Interviewer: What is the target?

Designer: It is a cupin from Pseudomonadota, possibly one domain of a longer protein. The site is a patch of strands and loops, met by the second and third helices of a 64-residue minibinder. Every structure here is modelled, and every statement about binding is a prediction drawn from a modelled interface, not a measurement.

Interviewer: The target sequence is: MNQHKPPVAIHAHQAAARSKPSNYPEPFASRMSGRVIRPLGEVFGLSNFGVNLLSLAPGAVSALRHAHLRQDEFVYVLAGAPTLVTAVGETVLAPGMCAGFRAGSGDAHMLVNHSDHECLCLVVGDRTAGDQASYPDDDIAARLGEDGRWLFTHKDGEPY

The starting binder is: SEEERRQALLKEIEEAMEYVKREGGRPAGYYKVFERIREPLREGKISIEQAQQNNDNLMAYVQQ

Predicted complex (target, then binder):
Amino acid sequence: MNQHKPPVAIHAHQAAARSKPSNYPEPFASRMSGRVIRPLGEVFGLSNFGVNLLSLAPGAVSALRHAHLRQDEFVYVLAGAPTLVTAVGETVLAPGMCAGFRAGSGDAHMLVNHSDHECLCLVVGDRTAGDQASYPDDDIAARLGEDGRWLFTHKDGEPY
Amino acid sequence: SEEERRQALLKEIEEAMEYVKREGGRPAGYYKVFERIREPLREGKISIEQAQQNNDNLMAYVQQ
């Protein structure tokens, strides 16, 4: 029996923020400055998909522009006006707007906060095993290890 | 013409930028977002339709 039962419900903004530095190797980790991730699903012990409250300070990005091979991703805007960057261009989002990125589509995406105000988004992603992530704009590639940790290399396979 | 439509939208975005600057406070915090719509439109790197949609979405939110 776990030592503490999960709460019935919480205020999402009060969930603990992920304190671990970015999983990206340098120089990419430092590009994630101003991003705060609150892993809401973990509060309730969810394991089949991730549900995160994403906060972006002015100038912050959600991630490097990327596409997943096996995991779907979904984003819903709660506050602010983040810009969605994809291969077809930039789309300014507002609260109530959402976007989805089907696994394997190659639809590489990221969010950027160009405003002077915080942005808040709900980000949902599945946990399908054997995933890989590709990054059209950066010399980095990622694969999901059997232990659930992401492993990063250069695109030619060389380690960081 | 397409160029006339582009110039009209550029003017609309510039008026939006002046509006938010004049309003100050919360609206002014979106000035840079309007700028990021205007620059690719001026350079022909975004379609007029997409730039119009971006400007409309942002103005609607700003004016709430």

How do they meet?

Designer: From the binder's second helix, Tyr30, Val33 and Ile37 cover a surface that includes target Ala81, Val92, His114 and Ser115, while Arg26, Gly29 and Lys32 make polar contacts with target Asp116 and His117. From the third helix, Asn54 and Asn57 hydrogen-bond to the backbone of the strand carrying target Val92, and Tyr61 lies near target Gly80. This design is the first incumbent, the best so far, on which each candidate is built and against which it is judged.

Interviewer: What does Arg26→Lys/Val33→Leu do?

Designer: Predicted affinity is far lower. Lys26 keeps the backbone hydrogen bond to target His117 and adds packing there. Leu33 still meets target Val92 and His114 but loses Ser115. Leucine's shape may fit less well than valine's, though the two mutations cannot be separated.

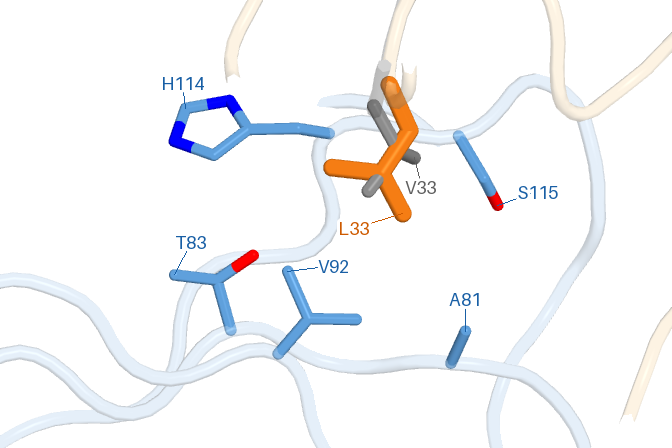
Val33→Leu near target Val92, His114 and Ser115, with the old side chain gray, the new one orange and target residues blue. Here and below, any dashes link polar atoms that lie close in one sampled model; the description keeps to bonds found in a majority of the models.

Interviewer: And Val33→Ile?

Designer: Predicted affinity is essentially unchanged, so the incumbent stays. Isoleucine branches close to the backbone, as valine does, and keeps the packing against target Val92, His114 and Ser115. The extra carbon seems to be accommodated without benefit.

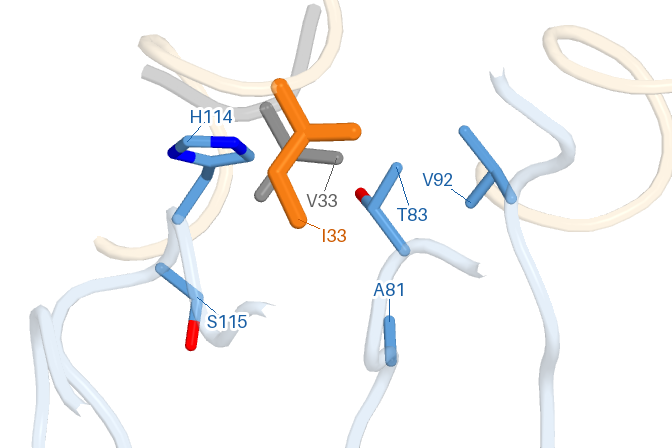
Val33→Ile beside target Val92, His114 and Ser115.

Interviewer: How does Asn57→Thr fare, on the third helix?

Designer: It is expected to be a stronger binder and becomes the incumbent. Asn57 hydrogen-bonds to the backbone of target Val92 and rests against Met97. Thr57 gives up both and packs against Val92 instead. A small, partly nonpolar side chain may suit that spot better than an amide.

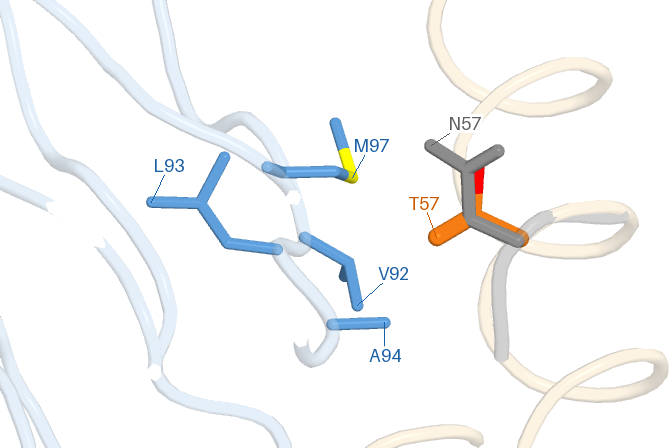
Asn57→Thr with target Val92, Leu93, Ala94 and Met97.

Interviewer: With Thr57 in place, what about Tyr61→Glu?

Designer: Predicted affinity is lower. The tyrosine hydrogen-bonds to the backbone of target Gly80 and lies across Gly80, Ala81, Ala94 and Pro95. Glutamate keeps only Pro95, and binder Val33 also loses target Val92. A charged group is probably a poor substitute for a ring on this largely nonpolar surface.

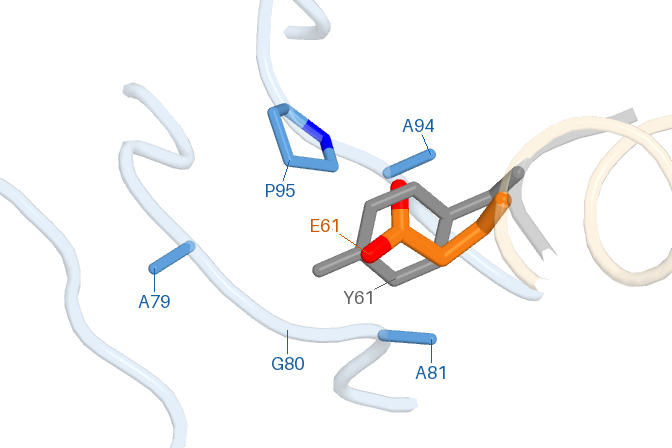
Tyr61→Glu near target Gly80, Ala81, Ala94 and Pro95.

Interviewer: What happens with Gln52→Arg?

Designer: Predicted affinity stays about level, and the mutation is not kept. Neither residue at this third-helix position makes a lasting contact with the target. Binder Thr57 loses its packing against target Val92, at no apparent cost.

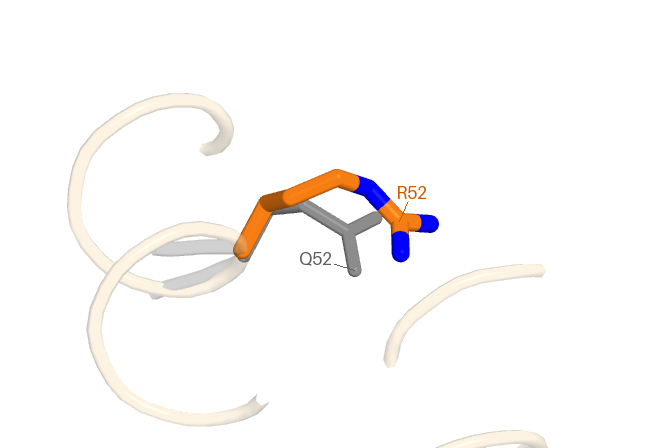
Gln52→Arg, with no target residue close enough to be drawn.

Interviewer: And Arg26→Ser/Asn54→Phe?

Designer: This is expected to be a far weaker binder, and no reliable bound arrangement emerges. In the incumbent, Arg26 bonds through backbone to target His117, while Asn54 bonds to the backbone of target Glu90 and Val92 and packs against Thr91 and Val92. Phenylalanine's ring cannot supply those hydrogen bonds, a plausible cause, although Ser26 may contribute.

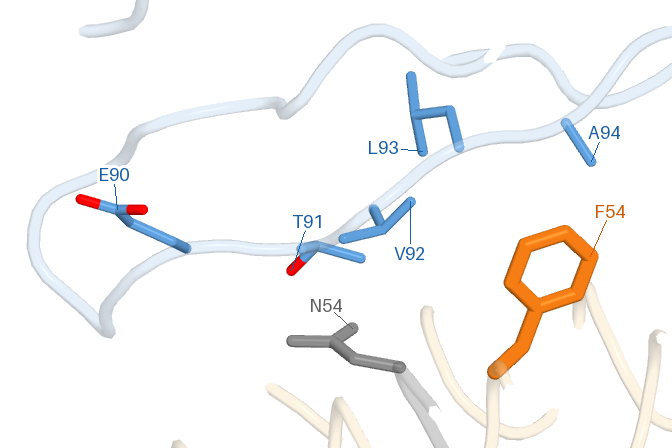
Asn54→Phe alongside target Glu90, Thr91 and Val92.

Interviewer: What about Asn54→Leu alone?

Designer: Predicted affinity is far lower, and the binder's placement is again uncertain. Leucine is close to asparagine in size but lacks its amide, which can both donate and accept hydrogen bonds. The backbone of target Glu90 and Val92 appears to need that polar partner.

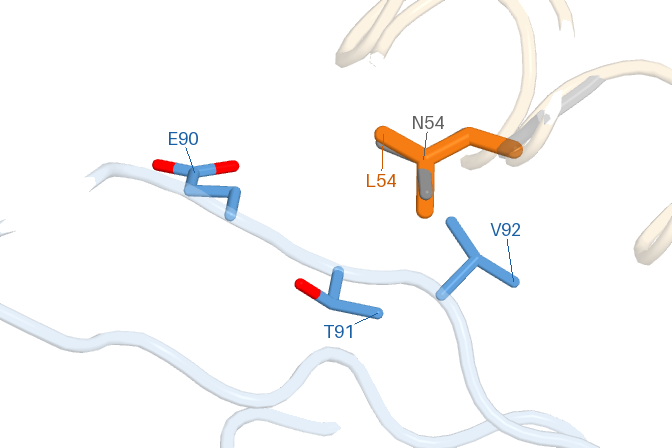
Asn54→Leu, laid onto the earlier design's pose, by target Glu90, Thr91 and Val92.

Interviewer: How does Gln50→Asn compare?

Designer: Predicted affinity is much the same, so the incumbent holds. Gln50, on the third helix, only grazes target Glu90 and Thr91. The shorter asparagine makes no consistent contact, but there is little to lose.

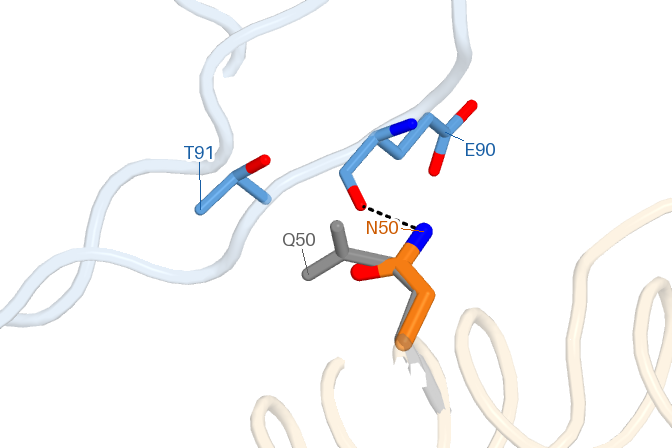
Gln50→Asn near target Glu90 and Thr91.

Interviewer: What comes of Tyr30→Met/Val33→Pro?

Designer: A far weaker binder is expected. Met30 keeps target Ala81 and Ser115 but loses His117, and Pro33 keeps target His114 and Ser115 but loses Val92. Binder Ile37 also loses target Val92, and Tyr61 loses target Ala94, although Arg36 gains a hydrogen bond to target His114. Proline may distort the second helix, but the loss of the aromatic ring could matter too.

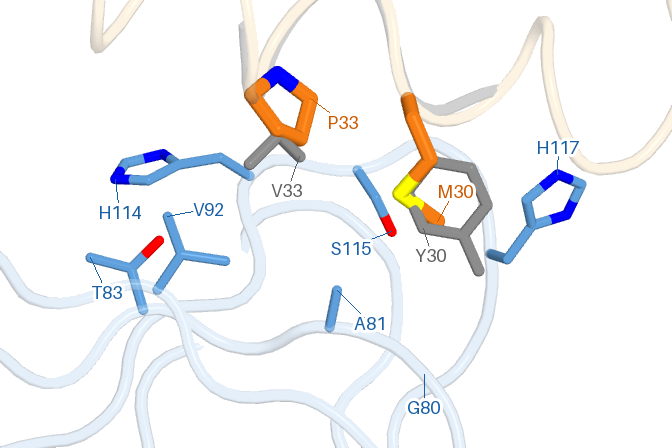
Val33→Pro and Tyr30→Met with target Ala81, Val92, His114, Ser115 and His117.

Interviewer: And Arg38→Glu/Asn54→Gln?

Designer: Predicted affinity drops far below the incumbent's, with no dependable model of the complex. Arg38, on the second helix, has no regular target contact to lose. Glutamine keeps the amide of Asn54 but carries it one carbon farther out, perhaps misaligning it with the target backbone. An effect of the charge reversal at 38 cannot be excluded.

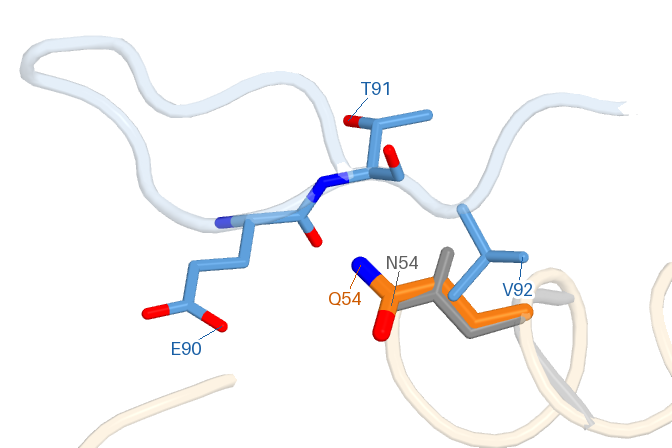
Asn54→Gln, laid onto the earlier design's pose, by target Glu90, Thr91 and Val92.

Interviewer: What does Arg36→Ile/Gln50→Pro give?

Designer: It gives lower predicted affinity. In the incumbent, Arg36 on the second helix packs against target His114 and also forms a salt bridge with Glu90. Isoleucine retains only the packing. Pro50 loses the glutamine's faint contact with target Glu90 and Thr91 and may strain its helix, so either mutation could be responsible.

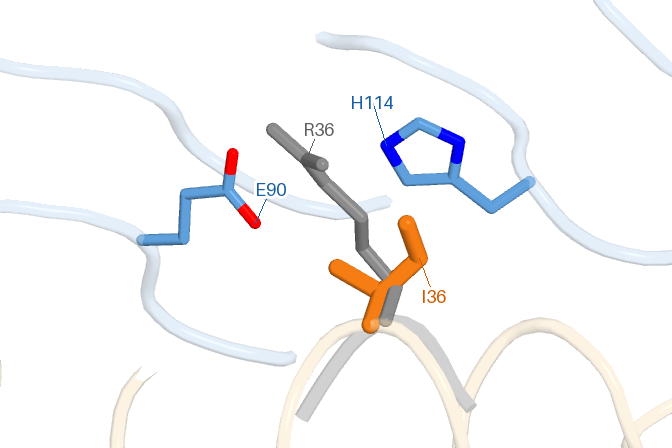
Arg36→Ile with target Glu90 and His114.

Interviewer: What about Ala28→Gly/Asn54→Leu?

Designer: It is expected to be a much weaker binder, and its position on the target is unresolved. Ala28 merely brushes target Asp116, and glycine could loosen the second helix. Leu54 alone already produces this outcome, however, so the missing amide is probably explanation enough.

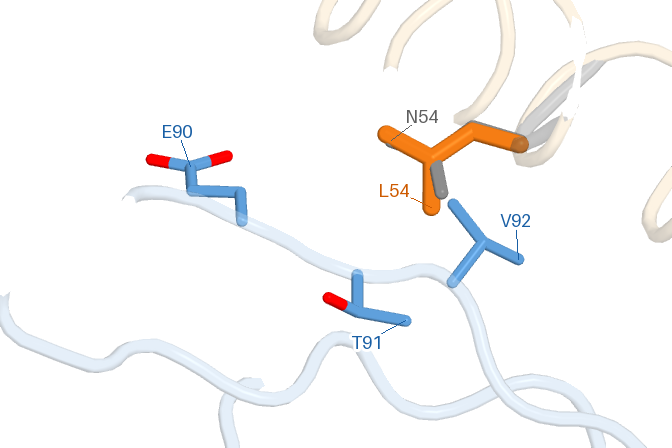
Asn54→Leu, laid onto the earlier design's pose, near target Glu90, Thr91 and Val92.

Interviewer: How does Lys32→Glu turn out?

Designer: Predicted affinity hardly moves, and the incumbent stays. Lys32 forms a salt bridge with target Asp116, whereas Glu32 only skims target His114. The bridge seems to be worth little, perhaps because water competes well for those charges.

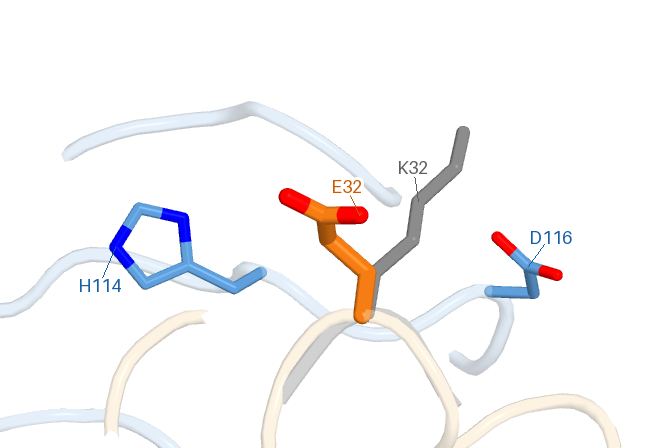
Lys32→Glu near target His114 and Asp116.

Interviewer: And Pro40→Leu/Gln50→Lys?

Designer: Predicted affinity is higher, and both mutations join Thr57 in the new incumbent. Pro40, on the second helix, has no persistent target contact, but Leu40 packs against target Glu90. Lys50 turns a glancing contact into a hydrogen bond with target Thr91. Binder Thr57 no longer packs against target Val92. The longer side chains appear to extend the interface along the strand, though neither can take the credit alone.

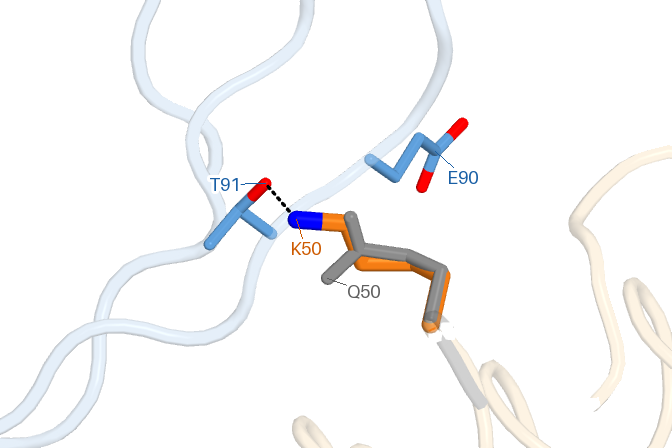
Gln50→Lys beside target Glu90 and Thr91.

Interviewer: On that background, what does Val33→Gln/Tyr61→Asp do?

Designer: The candidate is expected to be a far weaker binder, with no trustworthy bound pose. Glutamine puts a polar group where valine packs against target Val92, His114 and Ser115. Aspartate puts a short, charged side chain where tyrosine covers target Ala81, Ala94 and Pro95. Both plausibly undermine nonpolar packing, in unknown proportions.

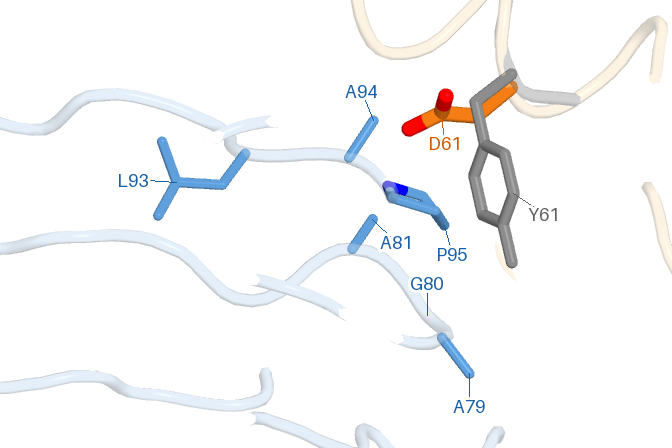
Tyr61→Asp, laid onto the earlier design's pose, near target Gly80, Ala81, Ala94 and Pro95.

Interviewer: What about Gly25→Lys/Arg36→Lys?

Designer: Predicted affinity falls. Position 25, in a binder loop, has only marginal contact with target His117 either way. Lys36 keeps the positive charge and the packing against target His114 but loses the salt bridge to Glu90, while binder Lys32 gains packing against target Asp116. Arginine's reach may matter, as the Ile36 candidate also suggests, but replacing a flexible loop glycine could carry its own cost.

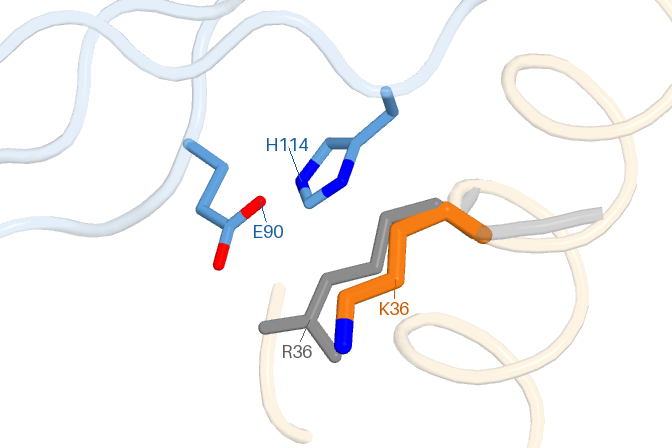
Arg36→Lys with target Glu90 and His114.

Interviewer: And Ala28→Phe?

Designer: Predicted affinity is about equal, so the alanine remains. Like alanine, the much larger phenylalanine makes only a fleeting contact with target Asp116. The ring apparently finds no target surface to cover.

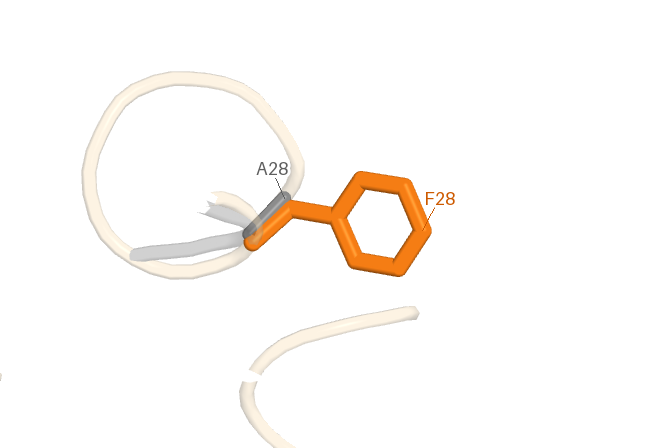
Ala28→Phe, with no target residue near enough to be drawn.

Interviewer: How does Arg26→Thr/Tyr61→Asn do?

Designer: Its predicted affinity is far lower. Thr26 preserves the backbone hydrogen bond to target His117, and Asn61 still bonds to the backbone of target Gly80. Yet Asn61 packs only against target Ala94, losing Gly80, Ala81 and Pro95, and binder Tyr30 loses target Ser115. This suggests that the hydrogen bond cannot stand in for the ring, although Thr26 may share the blame.

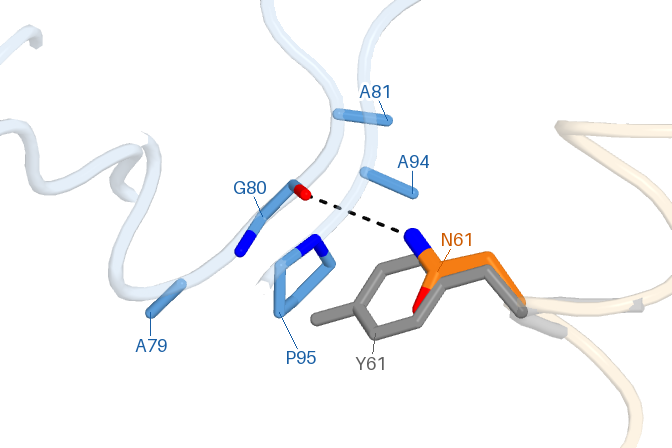
Tyr61→Asn near target Gly80, Ala81, Ala94 and Pro95.

Interviewer: Which design is best overall?

Designer: The incumbent carrying Pro40→Leu/Gln50→Lys/Asn57→Thr. It is expected to be a far stronger binder than the starting design, and its interface is modelled with confidence.

Its sequence is: SEEERRQALLKEIEEAMEYVKREGGRPAGYYKVFERIRELLREGKISIEKAQQNNDTLMAYVQQ

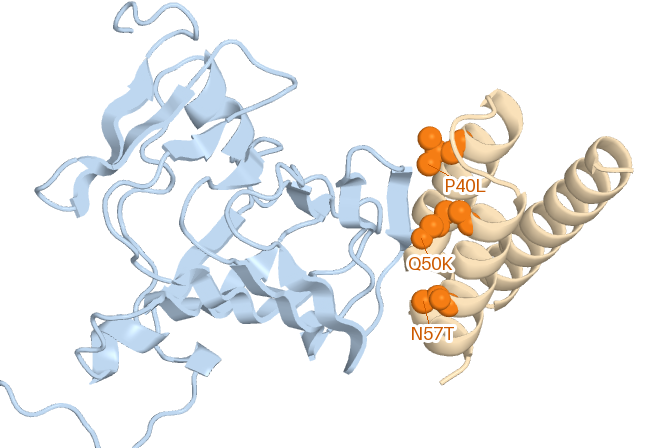
The whole final complex, with the target pale blue, the binder pale orange and the side chains that differ from the start as orange spheres.

Interviewer: What does this target want from a binder?

Designer: The predictions favor asparagine at binder position 54, bonded to the backbone of target Glu90 and Val92. They favor a branched nonpolar residue, valine or isoleucine, at 33, with Ile37 and Leu58 also against target Val92 and Tyr30 by target Ala81, Ser115 and His117. At 61 they favor tyrosine, spread over the surface from target Gly80 and Ala81 to Ala94 and Pro95.

Around that core, the models prefer threonine to asparagine at 57, and Leu40 together with Lys50 against target Glu90 and Thr91. Arginine at 36, bridging to target Glu90, also looks useful, though it is never changed alone. Positions 28, 32 and 52 appear tolerant.

The predictions argue against replacing Asn54, even with something of similar size, and against acidic or small polar residues at 61. Less certainly, because those mutations come paired with others, they also disfavor leucine, proline or glutamine at 33.